The binder covered a patch of the target formed by several helices, two strands and the loops between them. One part of this patch was small and greasy, lined with alanines. Around it lay a rim rich in arginine, and a lone acidic stretch sat at one end. The target was a MarR family transcriptional regulator from Microbacteriaceae, a member of a family of bacterial DNA-binding proteins. The binder was a 93-residue helical minibinder. Every structure and outcome described here was computed by a structure prediction model, and none has been tested at the bench.

Target sequence: MPTDEVEEFAEQMAATLAAAGFPRMAARVMMALMTAESGRATAEELSRQLGASAAAISGATRYLQSMAIIRRLSIPGTRRHRYELPDHAWYDATSSQGQLYTHLIDLAERGLSAMRPDSKTAQRTAEMADYFRFMRERLPLLLEEWKATRG
Starting binder sequence: SKEIEELIRMAEATLGLLIQAAKDYLNGEEEYQAVLDMAWVIIELVDKAKDPEASALADELYKLTQGEARDEAAMQAMIDKAEEIIEVMKKNA

Computed backbone of the complex, before any changes:
Amino acid sequence: MPTDEVEEFAEQMAATLAAAGFPRMAARVMMALMTAESGRATAEELSRQLGASAAAISGATRYLQSMAIIRRLSIPGTRRHRYELPDHAWYDATSSQGQLYTHLIDLAERGLSAMRPDSKTAQRTAEMADYFRFMRERLPLLLEEWKATRG
Amino acid sequence: SKEIEELIRMAEATLGLLIQAAKDYLNGEEEYQAVLDMAWVIIELVDKAKDPEASALADELYKLTQGEARDEAAMQAMIDKAEEIIEVMKKNA
């Protein structure tokens, strides 16, 4: 069980993330997993701990999974599912961003073929695609720099 | 027991959420995973109740969540099974 100080930390962190635009329930769920000793919890446990409906927990966990911040575990030989904040969540979230950029670049390139080449729309779209290519190239390098500080 | 009565009330509330999620999914307004999440919460509540008869029904509900069908009949089958679970929990309470 987390101490009162740890619970206050979790709520303050979640509130700060929410103020910065992160979905509030997703931030609360992420911090509940961060402060759980095992890094894991079932949906029912999260619902009870946070005083939130099962539907609110479902929305939060689906958001966090889509961002590769948490994963759902099936326990072999049972019908139980748990959510986990994995030890390498930062790496997984970075990899998920690269896949997003690849998809957005592809969409932008297809969109450009439908635009007048000299239009403002084409110019903005091309610049956006260039930025996403730069980010996709550089994110893995930043992750490698981070990993190098670990060692 | 008060713990079992609370579990039953939670399961009833979650059944309402399952029904709503199924309706919203069939209308294109919700993800299929939301339906599964509600069914799985009901299964978790059954596990906490430690009721063997309800647990056997929860196994059947779990199998339904593993199926490939996602049409109205599949949704209704999950809802019907969840209702059956709750009735058994009430009977045995």

In the starting design, binder helix 2 did most of the work. Its M38 and V41 rested on target A54, with M38 also reaching A55, while L45 and K48 lay against target E44. Binder D37 paired with target R62 and hydrogen-bonded to S58. Binder D47 and D59 formed salt bridges with target R79, a loop residue that S55 and Y62 on binder helix 3 also touched. From helix 1, M10 reached target E44 and L17 reached A55. This design was the first baseline.

The first candidate carried the change S55A on binder helix 3, facing target R79. The model said that S55A weakens the interface with the target, so the baseline stayed. Serine had bonded to R79 through both its backbone and its side chain; alanine kept only the backbone bond. Binder E44 also lost its hydrogen bond to target T42, while Y62 gained contact with H81. The missing side-chain bond may account for part of the decline.

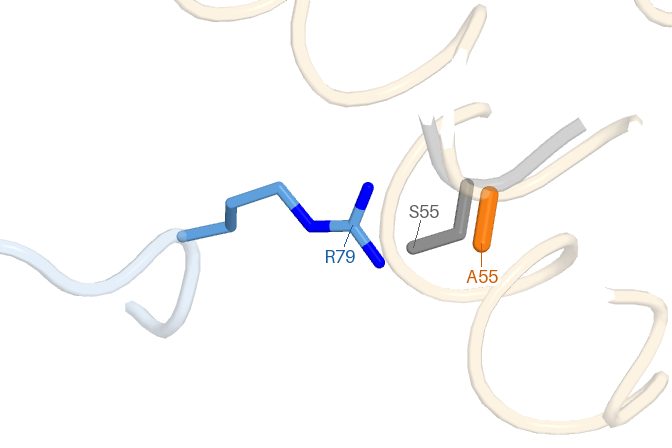
Close-up of S55A, with the old side chain in gray, the new one in orange and target R79 in blue. These views use one predicted model apiece and draw its polar contacts as dashes; the text goes by what most predictions agree on, which may be fewer bonds.

The next candidate changed L45 on binder helix 2, beside target E44, to lysine: L45K. The L45K mutant was predicted to bind the target far less avidly than the baseline, which was kept. Leucine had packed against E44, whereas the lysine version gave no interface the model trusted. Opposite charges might have been expected to help here, so the nonpolar character of leucine probably mattered more at this spot.

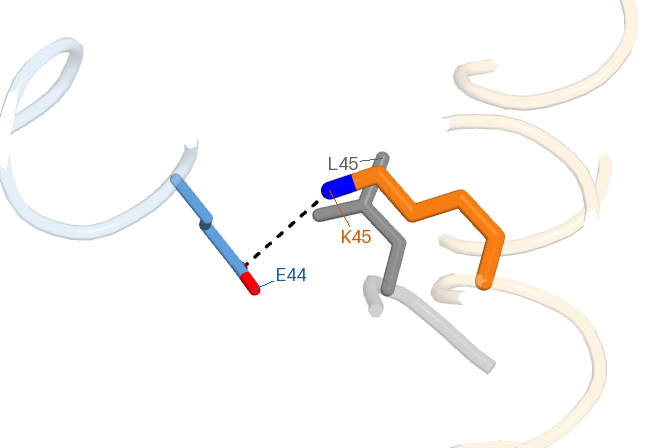
Close-up of L45K beside target E44.

M10R placed an arginine on binder helix 1, also near target E44. As a result of M10R, predicted affinity toward the target was gained, and the candidate became the new baseline. Methionine had only packed on E44. Arginine kept that packing, added a salt bridge to E44 and extended to target R48, where two positive charges came close. The attraction to E44 presumably outweighed that repulsion.

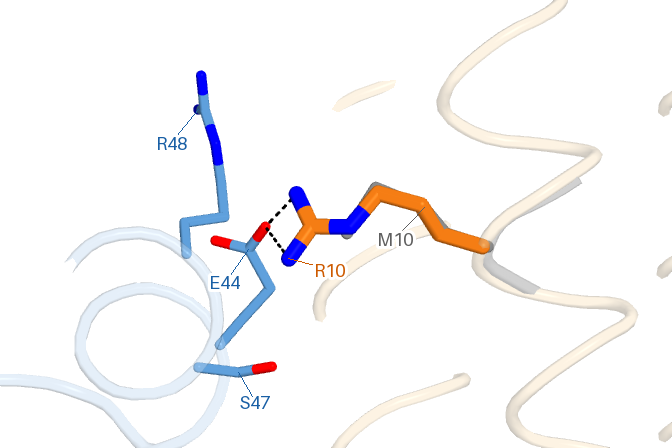
Close-up of M10R with target E44, S47 and R48.

E44K reversed the charge of a binder helix 2 residue that sat near target T42 and E44. By the model's prediction, E44K rendered the binder much less potent at binding the target, and the baseline was retained. The original glutamate had hydrogen-bonded to T42 and to the backbone of target E44, despite lying near the acidic side chains of target E44 and E45. With lysine, no reliable placement emerged. Charge alone would have favored the change, so the loss of those hydrogen bonds is a likelier, though unproven, reason.

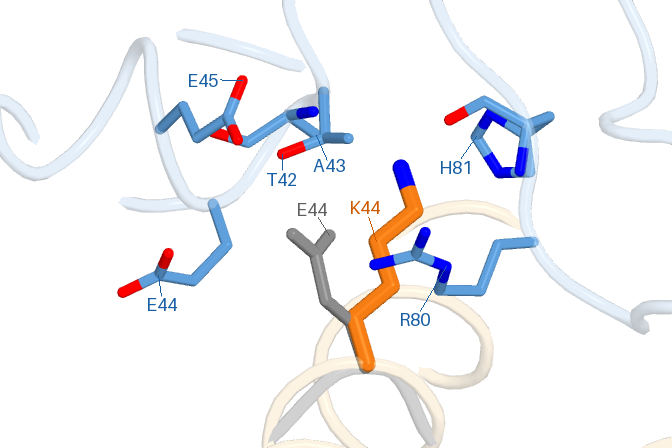
Close-up of E44K, laid onto the earlier design's pose, with target T42, A43, E44, E45, R80 and H81.

A58E put an acid on binder helix 3, where the small alanine had made only slight contact with target R79. The guess from the model was that A58E strongly weakens binding, and the baseline did not move. This happened even though the new glutamate packed against R79 and formed a salt bridge with it. Elsewhere, binder I43 lost its contact with R79, K48 lost its packing on target E44, and binder E44 lost its bond to that residue's backbone. The larger side chain may have disturbed these neighbors, but the contacts do not fully explain so large a drop.

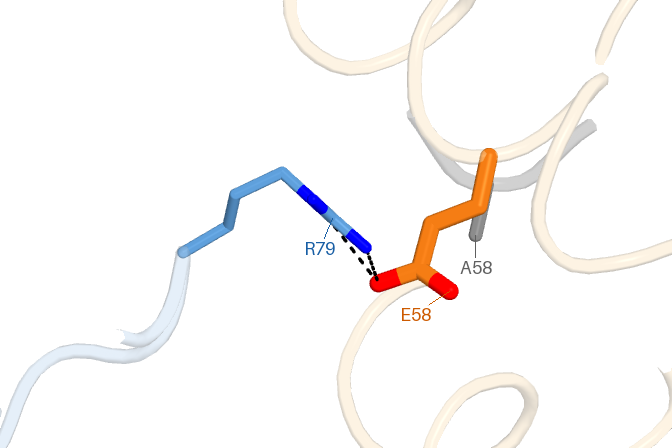
Close-up of A58E with target R79.

S55D returned to the helix 3 position facing target R79, this time with an acid. Model output for S55D was improved predicted binding to the target, and it became the new baseline. The serine side chain had offered R79 a hydrogen bond; aspartate offered a salt bridge, along with a hydrogen bond from the binder's backbone. Opposite charges plausibly made the difference.

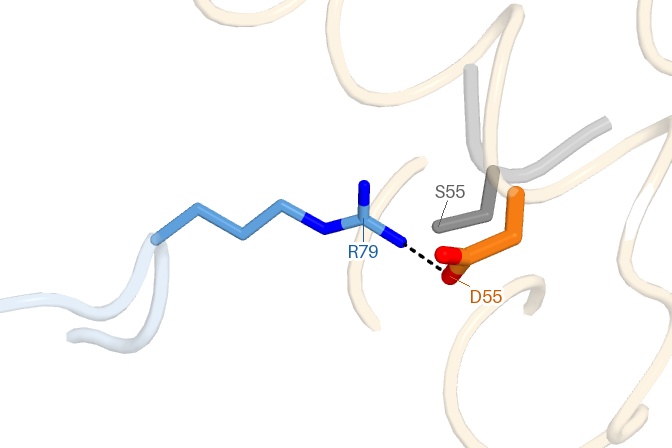
Close-up of S55D with target R79.

The following candidate combined two changes, L17E on binder helix 1 and V41F on helix 2, both near the target's alanines. The model said that the pair strengthens the interface with the target, and both were carried into the new baseline. L17 had packed on A54 and A55; E17 still touched A55 and added hydrogen bonds to S53 and to the backbone of A55. V41 had reached only A54, while F41 spread over A43, E44, S47 and A54. Some contacts were lost, including R10 with target R48. The larger aromatic surface of F41 may have helped, but this candidate could not divide the credit.

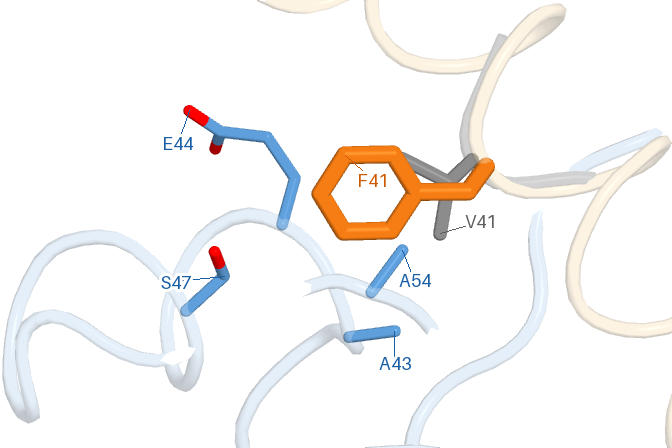
Close-up of V41F with target A43, E44, S47 and A54.

D55V replaced the recently introduced acid with a nonpolar residue. The D55V mutant was predicted to bind the target about as well as the baseline, which was left in place. The salt bridge to target R79 disappeared, yet the backbone hydrogen bond remained. The charge at position 55 therefore seemed useful but not essential in this context, perhaps because D47 and D59 also paired with R79.

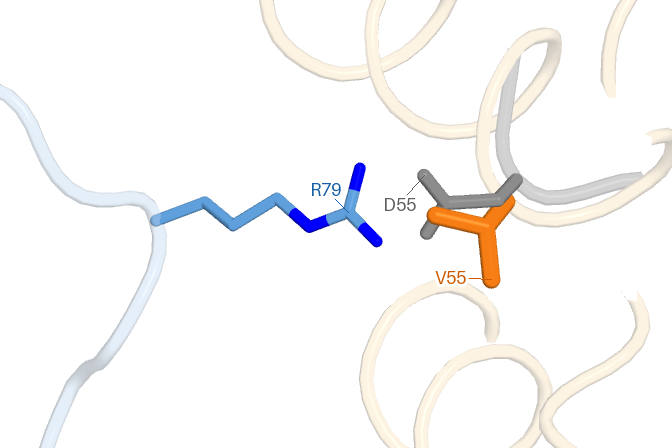
Close-up of D55V with target R79.

D37P altered a helix 2 residue that faced target S58, R62 and R72. As a result of D37P, predicted affinity toward the target was lost, and the baseline stood. Aspartate had hydrogen-bonded to S58 and formed salt bridges with both arginines; proline only packed on S58. Binder Q33 also lost its contact with R62, and E44 its bond to T42. Removing a negative charge from between two arginines is a reasonable explanation.

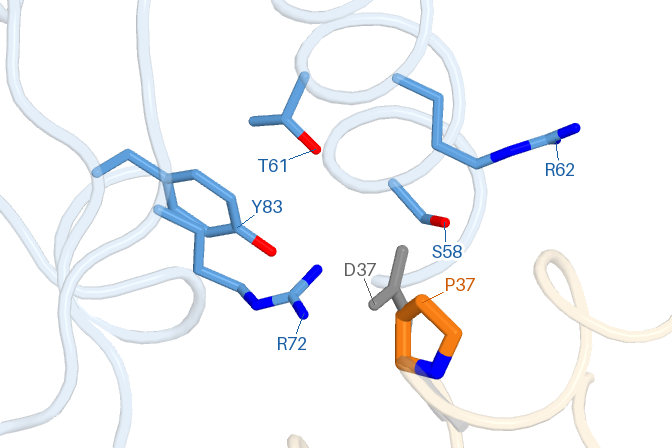
Close-up of D37P with target S58, T61, R62, R72 and Y83.

Another paired candidate made the changes E17F, near target S53 and A55, and E31D, in the binder loop near R62. The prediction was that E17F with E31D rendered the binder neither more nor less potent at binding the target, so the baseline was unchanged. F17 gave up the hydrogen bonds of E17 but packed on S53 and A55. The shorter D31 all but lost its hold on R62. Packing by phenylalanine may have made up for the lost polar contacts, although the two effects could not be separated.

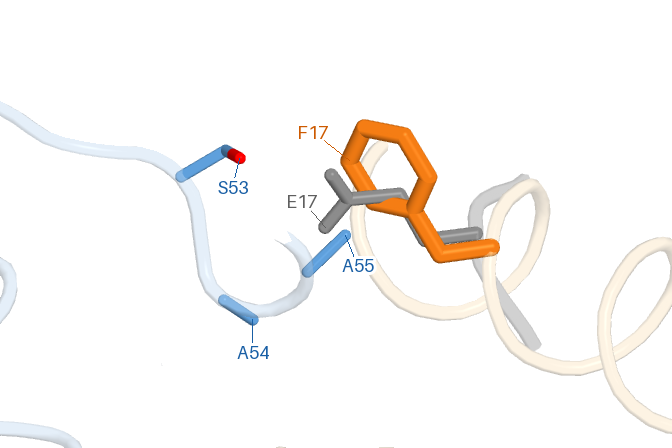
Close-up of E17F with target S53, A54 and A55.

Y62H exchanged one aromatic residue for another on binder helix 3, against target R79. The model's guess was that Y62H leaves binding essentially unchanged, and the baseline was kept. Histidine packed on R79 as tyrosine had, and binder E44 regained contact with T42. A flat aromatic ring of either kind appeared sufficient here.

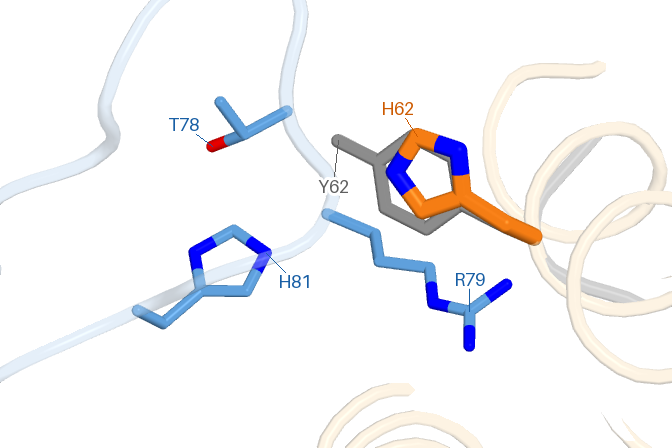
Close-up of Y62H with target T78, R79 and H81.

D37K and M38Q came together on binder helix 2, the first facing target R62 and R72, the second facing A54 and A55. Model output for the pair was severely impaired predicted binding to the target, and neither was adopted. The salt bridges of D37 and the nonpolar packing of M38 were both at stake, and the model could not settle on an interface. Lysine near two arginines would be expected to repel them, but the share owed to M38Q is unknown.

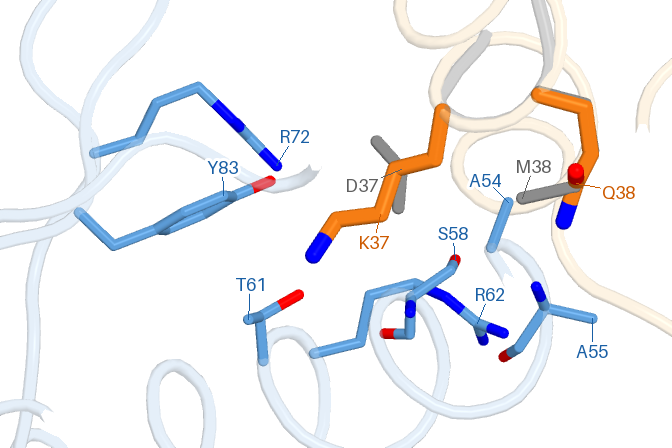
Close-up of D37K and M38Q, laid onto the earlier design's pose, with target A54, A55, S58, T61, R62, R72 and Y83.

F41L and V46P were also tried together on helix 2. The model said that this pair weakens the interface with the target, so the baseline held. L41 still packed on A43, E44 and A54 but no longer on S47. V46 had made little contact with R79, and P46 made none that lasted. The neighboring D47 lost its salt bridge with R79, while I43 gained a backbone hydrogen bond to it. The smaller residue at 41 may have contributed, but the proline may have too.

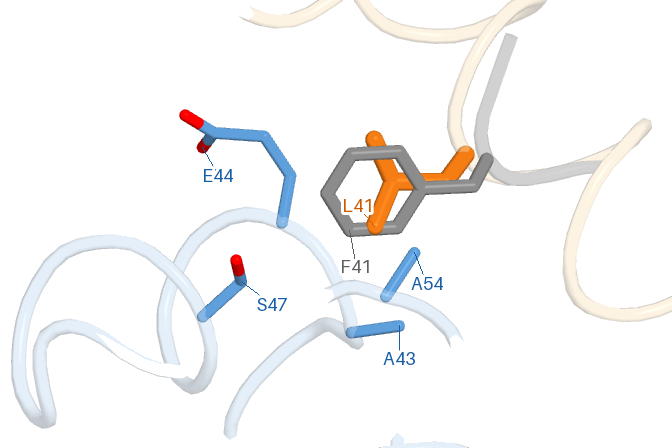
Close-up of F41L with target A43, E44, S47 and A54.

E17L and D47R followed, one near target S53 and A55, the other facing R79. The double mutant was predicted to bind the target far less avidly than the baseline, which remained. Neither new residue could be placed with confidence. Leucine had occupied position 17 in the starting design, so suspicion falls on D47R, which set arginine against arginine, though this pairing cannot prove it.

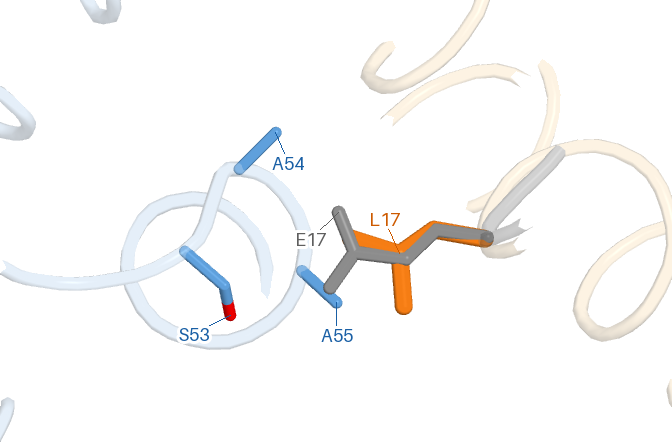
Close-up of E17L, laid onto the earlier design's pose, with target S53, A54 and A55.

E44Q removed the charge from binder E44 while nearly preserving its size. As a result of E44Q, predicted affinity toward the target was neither gained nor lost, and the baseline stayed. Glutamine dropped the bond to T42 but kept those to the backbones of target A43 and E44, adding one to the backbone of H81. Its polar side chain probably preserved enough of the hydrogen bonding.

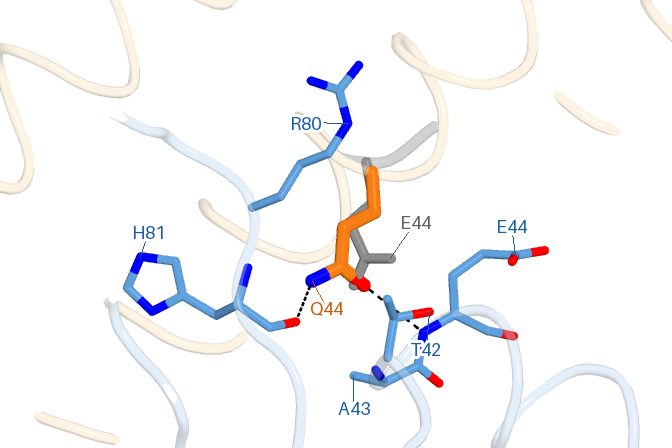
Close-up of E44Q with target T42, A43, E44, R80 and H81.

E17Y and D47Y placed two tyrosines, one near target S53 and A55 and one near R79. The prediction was that they rendered the binder less potent at binding the target, and the baseline was not replaced. Y17 packed on S53 and A55 without the hydrogen bonds of E17. Y47 packed on R79 and R80 but lost the salt bridge of D47. That missing charge pair is a plausible cause, though the changes were not tested apart.

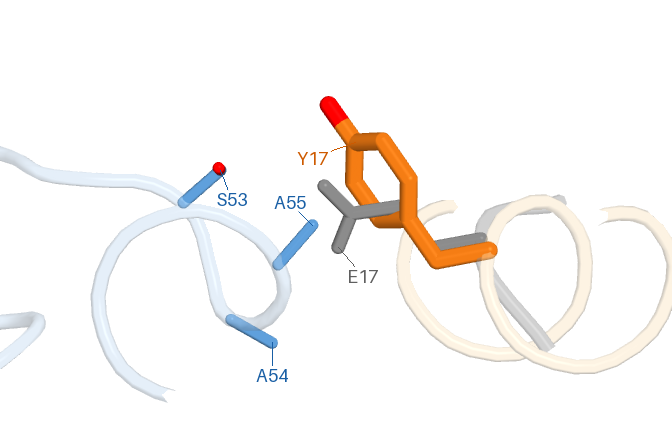
Close-up of E17Y with target S53, A54 and A55.

D47W and D55F replaced two acids facing target R79 with large aromatics. The model's guess was that the pair greatly weakens binding, and the baseline was again retained. Both salt bridges vanished, neither aromatic held a stable contact, and the binder shifted on the target. Since D55V had been tolerated, the loss at 47 may have weighed more, but the bulk of F55 could also have contributed.

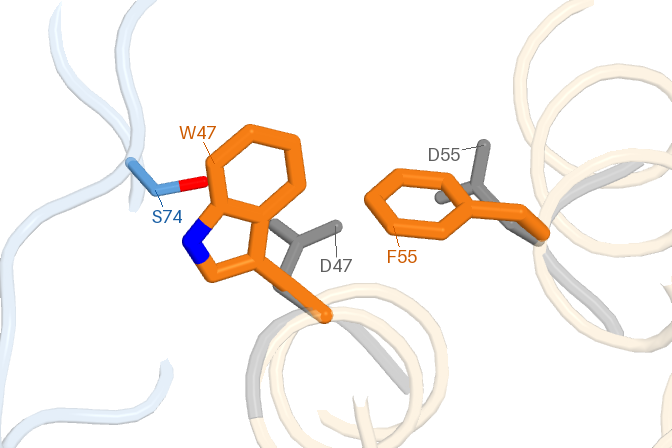
Close-up of D47W and D55F, with the old binder laid onto the new pose, and target S74.

The overall best design was therefore the baseline carrying M10R, S55D, L17E and V41F. It was predicted to bind far better than the starting design, and its interface was modelled with confidence.

Final binder sequence: SKEIEELIRRAEATLGELIQAAKDYLNGEEEYQAVLDMAWFIIELVDKAKDPEADALADELYKLTQGEARDEAAMQAMIDKAEEIIEVMKKNA

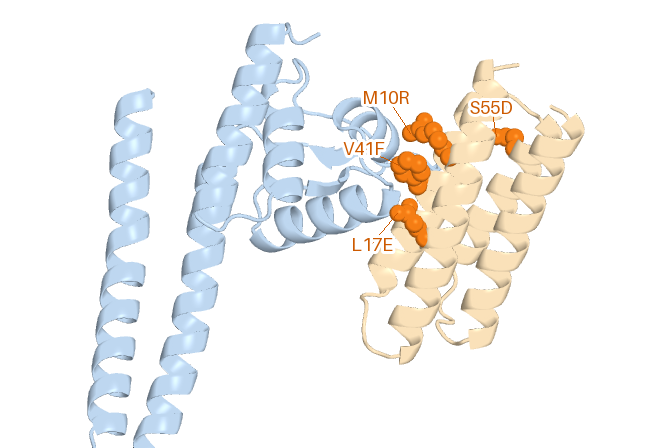
The whole final complex, with the target in pale blue, the binder in pale orange and the side chains that differ from the start as orange spheres.

Taken together, the predictions favored a binder that matched this target's arginines with acids and its alanines with nonpolar bulk. D37 was best left acidic opposite target R62 and R72: proline was worse, and lysine was much worse alongside M38Q. D47 appeared to need its negative charge toward R79, since every candidate that replaced it declined, though always with a second change present. At 55, aspartate improved on serine and valine matched aspartate, so an acid was favored but not required. More acid was not automatically better, as A58E showed. Near target E44, the predictions favored arginine at 10, leucine at 45, and glutamate or glutamine at 44, with lysine to be avoided at both 44 and 45. Against the alanine patch, M38 and a broad F41 looked suitable, though their replacements were tested only in pairs. Position 17 seemed more permissive, and position 62 accepted either tyrosine or histidine.